# Shaping a minibinder against a Hymenobacter DUF3876 protein

The binder covers a patch of strands and loops on a DUF3876 domain-containing protein from Hymenobacter. Hydrophobic side chains lie along the strands with charged residues nearby, and one loop offers a phenylalanine. The binder is a helical miniprotein of 64 residues.

Target sequence: MKSKLNQLLTAVAVLTMVLFTSCSSNSGTAQFLGEWQSVDSPERPHMTIQERGDNLTLLEGKKEYPLTYDKDNHKLTVNTGFGAMDIIYLDEKNHLLVSGEGEYTQVAK

Starting binder: SNLEEAIKEFKEKVRKRIEEEKKEEKGPISNFAKSRIVKEVWEGFKDKIPEEKAREVLEEFKNQ

Predicted complex (target, then binder):
């Protein structure tokens, strides 16, 4: 009966697959990523949201700003020192709503 | 008054910064950018201009 080696190899393979498939929980922020253009003022600099290490950043023009993810309210927040501006993803339109700025559409490649 | 003079100087510097950024971007700038500019300029006026006055100035530029 040689099934013990096969059981060990099977267990190692399953354990390896579990480690390989370890949780990638970016579902909370993935919809924000990309380059975005203002709907109402399309001539404005594009707003790019990108990953920088473990955090997200907002790039607008030549300036970068750290973003904070508010998981409970499903929004990003950027702080300019005079208050926070919120960024919300609008599922039905595939738009961002930026408080005080209006809606942004994703730039097609 | 000293406050009124400081506010005039502050507004002028904010206006110049906004115009410079408009030229750099070759178009209008966002209210997010205006808020950043006002905050940056206000750092040099903290001893003269209370924060709530600087926020009032920001709102003036947002309406333009």
């Amino acid at each position: 009966m040689k099934s013990k080696l096969n059981q060990l190899l099977t267990a190692v393979a399953v354990l390896t697959m579990v480690l390989f498939t370890s949780c990638s929980s970016n579902s909370g922020t993935a919809q924000f990523l990309g380059e975005w253009q203002s709907v109402d003022s399309p001539e404005r600099p594009h707003m790019t949201i990108q990953e920088r290490g473990d955090n997200l950043t907002l790039l607008e023009g030549k300036k970068e700003y750290p973003l904070t993810y508010d998981k409970d309210n499903h929004k990003l927040t950027v702080n300019t020192g005079f208050g926070a501006m919120d960024i919300i993803y609008l599922d039905e339109k595939n738009h961002l709503l930026v408080s005080g700025e209006g809606e942004y559409t994703q730039v097609a490649k | 008054s000293n406050l009124e003079e400081a506010i005039k100087e502050f507004k002028e510097k904010v206006r110049k910064r906004i115009e410079e950024e408009k030229k750099e971007e070759k178009g209008p700038i966002s209210n997010f950018a205006k808020s950043r500019i006002v905050k940056e300029v206000w750092e040099g006026f903290k001893d003269k201009i209370p924060e709530e006055k600087a926020r009032e100035v920001l709102e003036e530029f947002k309406n333009q």

Every structure and binding effect described here is predicted by computation, not measured. Each variant is built on, and compared with, the best design so far, called the working design.

## The Phe82 contact and the loop beside Glu60

The first variant carries V38A in the binder's helix 2, and predicted binding is improved. Like valine, alanine rests against the target's Phe82. The smaller side chain may give the ring more room, though the contacts show no difference. Ala38 joins the working design.

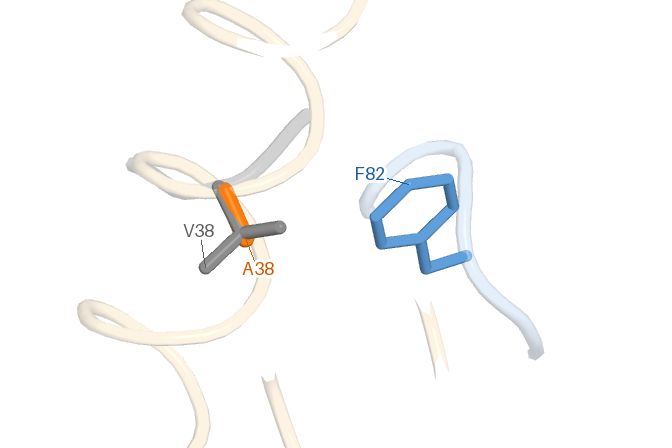
V38A beside the target's Phe82, with the old side chain gray, the new one orange and target residues blue. Here and below, any dashes link polar atoms that lie close in one sampled model; only those that persist from model to model count as bonds in the text.

S30M, in the loop before helix 2, is paired with A54G in helix 3. Predicted affinity falls sharply, and the binder has no reliable placement. Its Ser30 normally lies against the target's Arg44 and hydrogen-bonds to Glu60, a bond methionine cannot reproduce. Glycine also removes the methyl group that meets Phe82, so either substitution could be responsible.

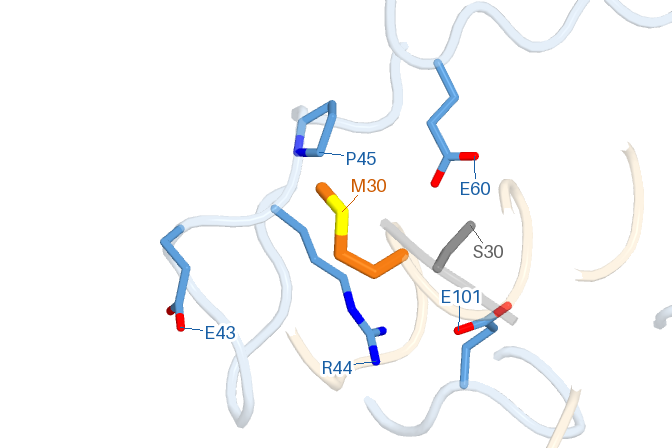
S30M, overlaid on the earlier design's pose, near the target's Arg44, Glu60 and Glu101.

Next, E25L in helix 1 accompanies S30F and N31F, the latter at the start of helix 2. The modelled interface deteriorates severely, leaving the binding mode uncertain. In the working design, Glu25 touches the target's Pro45 and Asn31 hydrogen-bonds to the backbone of Gly100. Bulky rings at 30 and 31 may crowd this polar corner while removing its side-chain hydrogen bonds.

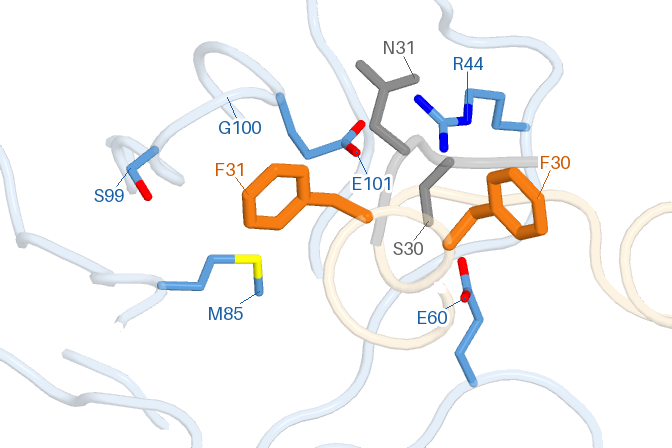
N31F and S30F near the target's Arg44, Glu60, Gly100 and Glu101.

Combining S30D with E51P in helix 3 is expected to reduce affinity greatly, again without a dependable pose. Aspartate would put a negative charge where serine bonds to the target's Glu60. Proline could distort the helix where the binder's Glu51 meets Phe82. None of these variants with an altered Ser30 is kept.

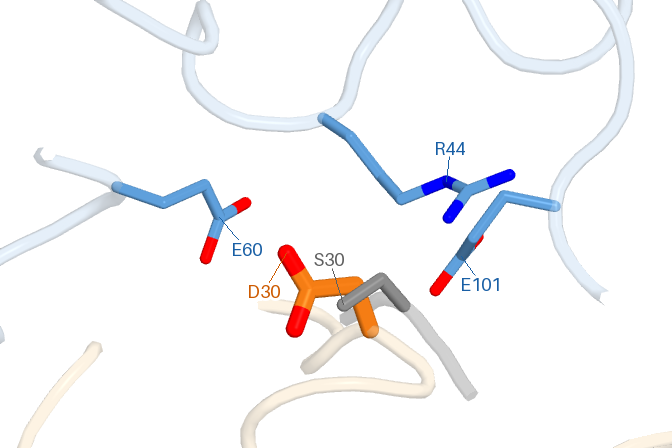
S30D beside the target's Arg44, Glu60 and Glu101.

## Helix 2 and its neighbors across the strands

With F32M and K39S, both in helix 2, predicted affinity rises substantially. The binder's Phe32 lay against the target's Leu58, Tyr65, Val78, Thr80 and Met85. Methionine gives up Thr80, keeps the rest and reaches Glu60, perhaps because a flexible chain fits better than a rigid ring. Ser39 retains lysine's contacts with Gly81 and Phe82. Both substitutions are carried forward, their separate contributions unknown.

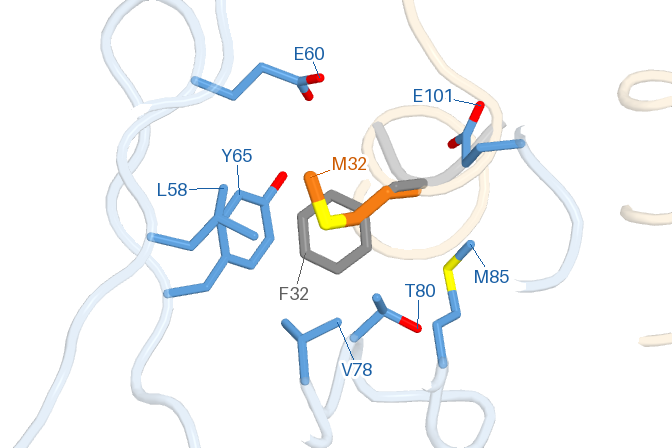
F32M among the target's Leu58, Glu60, Tyr65, Val78 and Met85.

The loop substitution I29W comes with A38L and S39F in helix 2, and predicted binding is greatly reduced. Tryptophan, like isoleucine, only grazes the target's Arg44. Phe39 still meets Gly81 and Phe82, but Leu38 makes less contact with Phe82 than alanine did. The binder's Glu21 gains a salt bridge to Lys63, while its Met32 leaves Glu60 and its Arg36 leaves Lys63. The added bulk appears to shift the binder, and the variant is dropped.

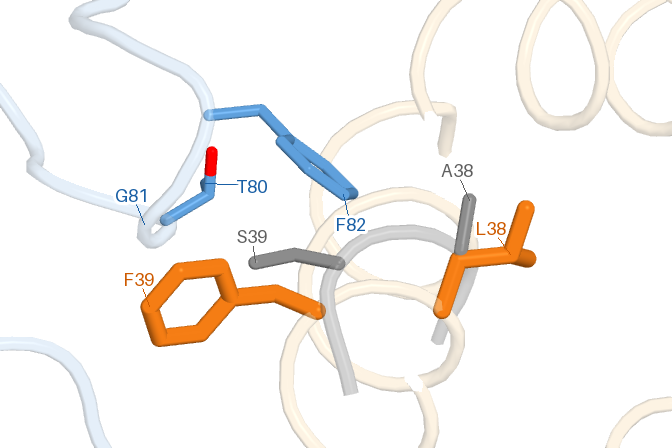
S39F and A38L against the target's Thr80, Gly81 and Phe82.

S35N in helix 2 and L58Q in the binder's helix 3 leave predicted binding essentially unchanged. Asparagine stays against the target's Thr80 but lacks serine's hydrogen bond, suggesting that this bond is dispensable. Glutamine preserves leucine's contact with Phe82. The working design stays as it is.

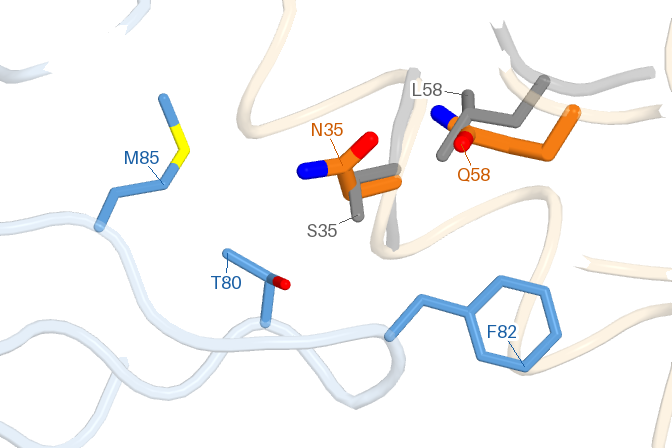
S35N and L58Q near the target's Thr80, Phe82 and Met85.

In the loop, I29V with S30L is expected to reduce affinity sharply, and no trustworthy pose emerges. The binder's Ile29 only skims Arg44, so the likelier cause is leucine replacing the hydroxyl that bonds to the target's Glu60. The pair is discarded.

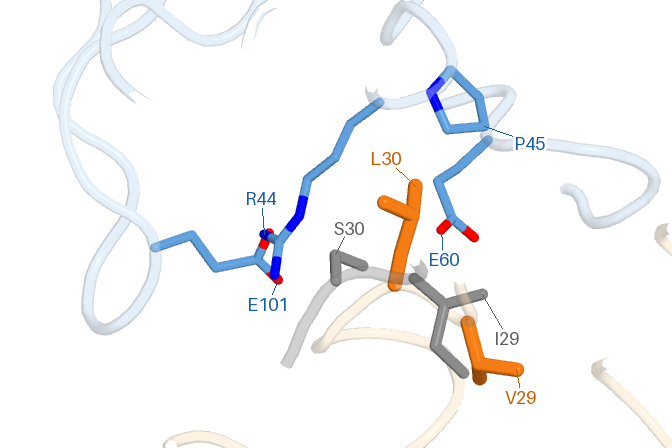
S30L and I29V near the target's Arg44, Pro45 and Glu60.

Predicted affinity falls with E25G in helix 1 and R36L in helix 2. Glycine loses the contact with the target's Pro45. Leucine still lies against Lys63 and Tyr65 and removes arginine's positive charge from beside Lys63, but it cannot hydrogen-bond to Tyr65. The binder's Met32 also loses Glu60. These losses may outweigh any relief from repulsion, and neither substitution is retained.

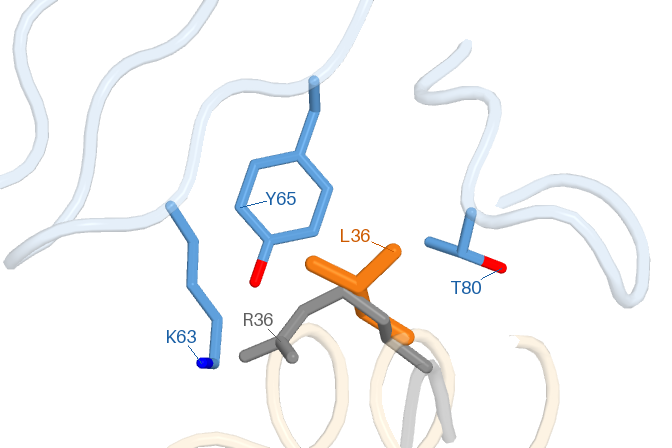
R36L beside the target's Lys63 and Tyr65.

## The rim from Pro45 to Phe82

The next variant combines E21K in helix 1, I29M in the loop and R55K in helix 3. Its modelled interface deteriorates markedly. The binder's Glu21 lightly touched the target's Lys63, whereas lysine makes no lasting contact, possibly because like charges repel. Met29 still brushes Arg44 and Lys55 still meets Phe82, but the binder's Glu25 slips off Pro45. The variant is set aside.

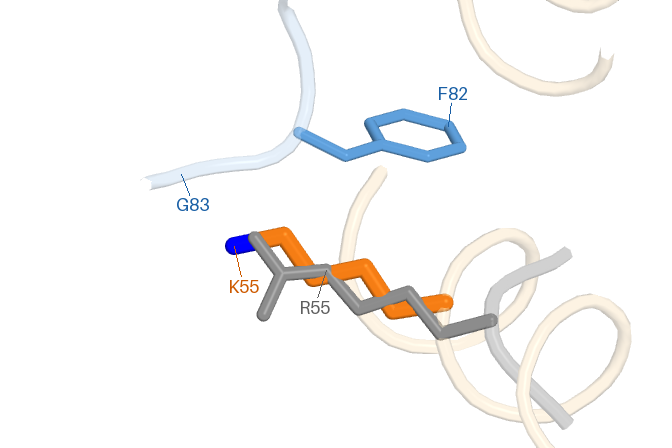
R55K near the target's Phe82 and Gly83.

E25D alone makes no appreciable difference to predicted binding and is not adopted. The shorter acid still reaches the target's Pro45, so glutamate's full length seems unnecessary.

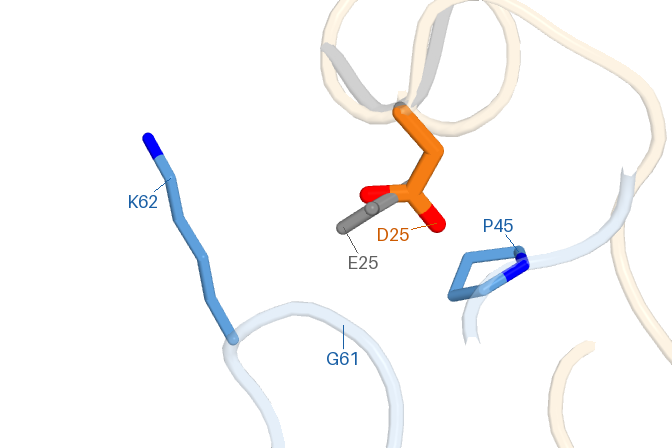
E25D near the target's Pro45, Gly61 and Lys62.

Together, F10Y and E25V in helix 1 are expected to enhance affinity. Tyr10 makes a glancing contact with the target's Phe82, where phenylalanine had no consistent contact. Valine keeps the contact with Pro45 and may suit its nonpolar ring better than an acid does. Either could explain the gain, and both enter the working design.

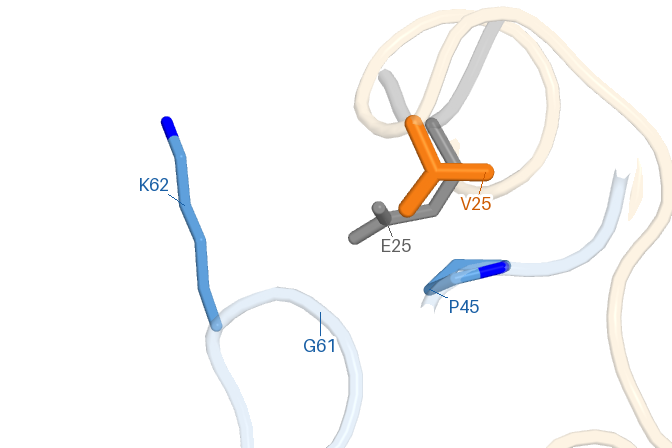
E25V near the target's Pro45, Gly61 and Lys62.

When R55K is tested by itself, predicted affinity holds about level. Lysine loses arginine's hydrogen bond to the backbone of the target's Phe82 but stays against that residue. This suggests that the earlier large loss owed more to E21K or I29M. Arg55 remains.

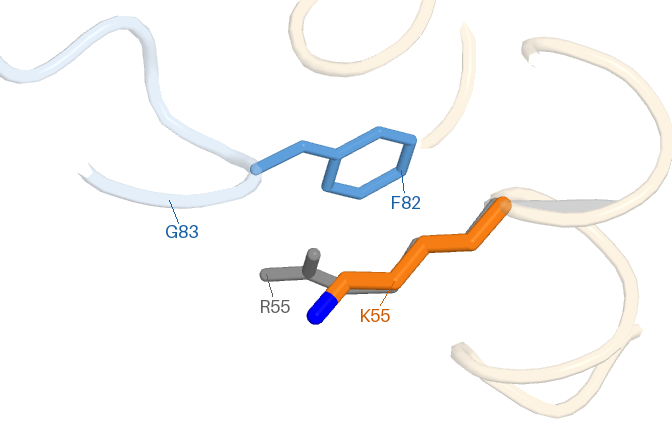
R55K beside the target's Phe82 and Gly83.

## Around Glu101, Glu43 and Tyr65

K16E in helix 1, with N31Q and S35G in helix 2, leaves predicted binding about the same. Position 16 has no stable target contact in either form. Gln31 gives up the hydrogen bond to Gly100 and lies against Glu101, keeping its own backbone bond to that residue. Gly35 loses the bond to Thr80 and only brushes Thr80 and Phe82, while the binder's Met32 gains contact with Thr80. The working design is retained.

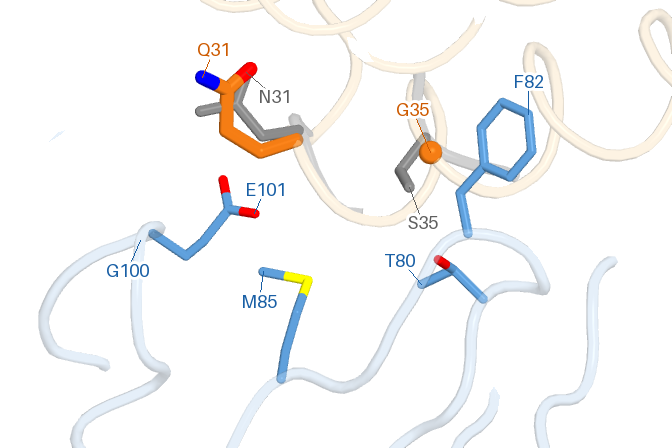
N31Q and S35G near the target's Thr80, Phe82, Gly100 and Glu101.

With P28M in the loop and E51L in helix 3, predicted affinity falls steeply. The binder's Pro28 sits against the target's Glu43 and Arg44, but methionine merely skims Arg44 and Pro45. Leu51 maintains contact with Phe82, so the loss may stem from removing a proline that shapes the loop. Both are left behind.

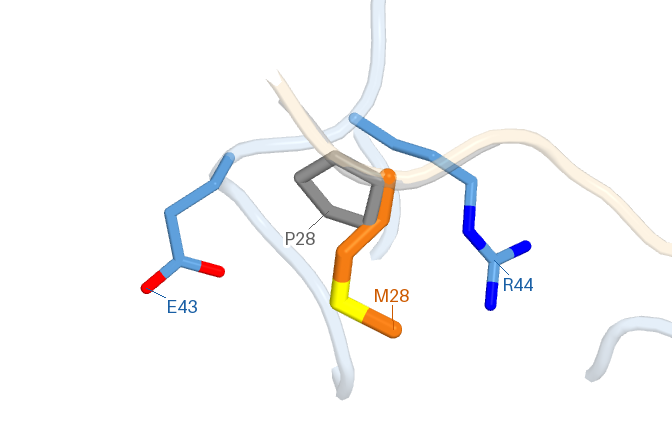
P28M near the target's Glu43 and Arg44.

N31Q and S35G return, now with M32K, and the modelled interface improves. The binder's Lys32 keeps methionine's contacts with the target's Leu58, Tyr65, Val78 and Met85, as well as the backbone bond to Glu101. Its amino group adds salt bridges to Glu60 and Glu101 and a hydrogen bond to Tyr104. The binder's Ser30 also gains a bond to Glu101. Gln31 and Gly35 behave as they did in the neutral variant containing K16E, making lysine the probable source of the gain. All three are carried forward.

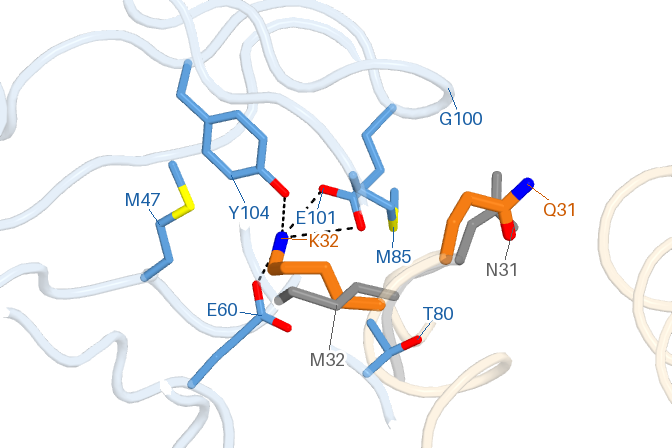
M32K and N31Q near the target's Glu60, Met85, Glu101 and Tyr104.

K32Q with R36F, both in helix 2, greatly reduces predicted binding and leaves the binder's position unresolved. Neutral glutamine cannot form the salt bridges to the target's Glu60 and Glu101, and phenylalanine cannot reproduce arginine's hydrogen bond to Tyr65. Either loss may matter, and the variant is dropped.

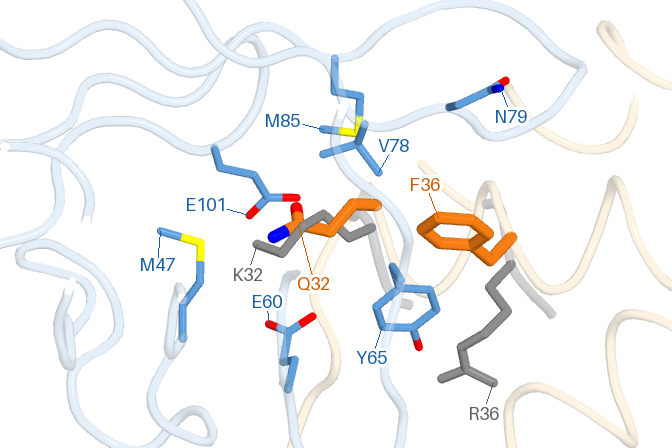
K32Q and R36F near the target's Glu60, Tyr65, Val78 and Glu101.

## What this surface asks of a binder

The best design overall carries F10Y, E25V, N31Q, F32K, S35G, V38A and K39S. Its interface is modelled with confidence, and predicted binding is much improved over the start.

Final binder: SNLEEAIKEYKEKVRKRIEEEKKEVKGPISQKAKGRIASEVWEGFKDKIPEEKAREVLEEFKNQ

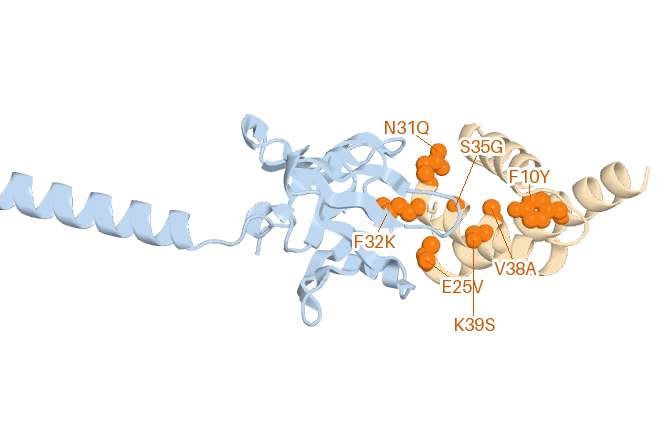
The final complex, with the target pale blue, the binder pale orange and side chains that differ from the start as orange spheres.

The predictions favor lysine at binder position 32, where a flexible chain crosses the target's hydrophobic strand residues and delivers a positive charge to Glu60 and Glu101. They also favor keeping Ser30, whose small hydroxyl-bearing side chain sits by the same acids. Every variant replacing it lacks a reliable pose, although each carries other substitutions too.

Around the target's Phe82, the preferred arrangement has small residues at binder positions 38 and 39, with Trp42 and helix 3 completing the contact. Elsewhere, the predictions support Val25 against Pro45, Pro28 against Glu43 and Arg36 bonded to Tyr65. Positions 35 and 55 appear more tolerant.

On the evidence of combined substitutions, the changes to avoid are bulk or negative charge at position 30, large side chains at 38 and 39, a positive charge at 21 near the target's Lys63, and the loss of Pro28 or Arg36.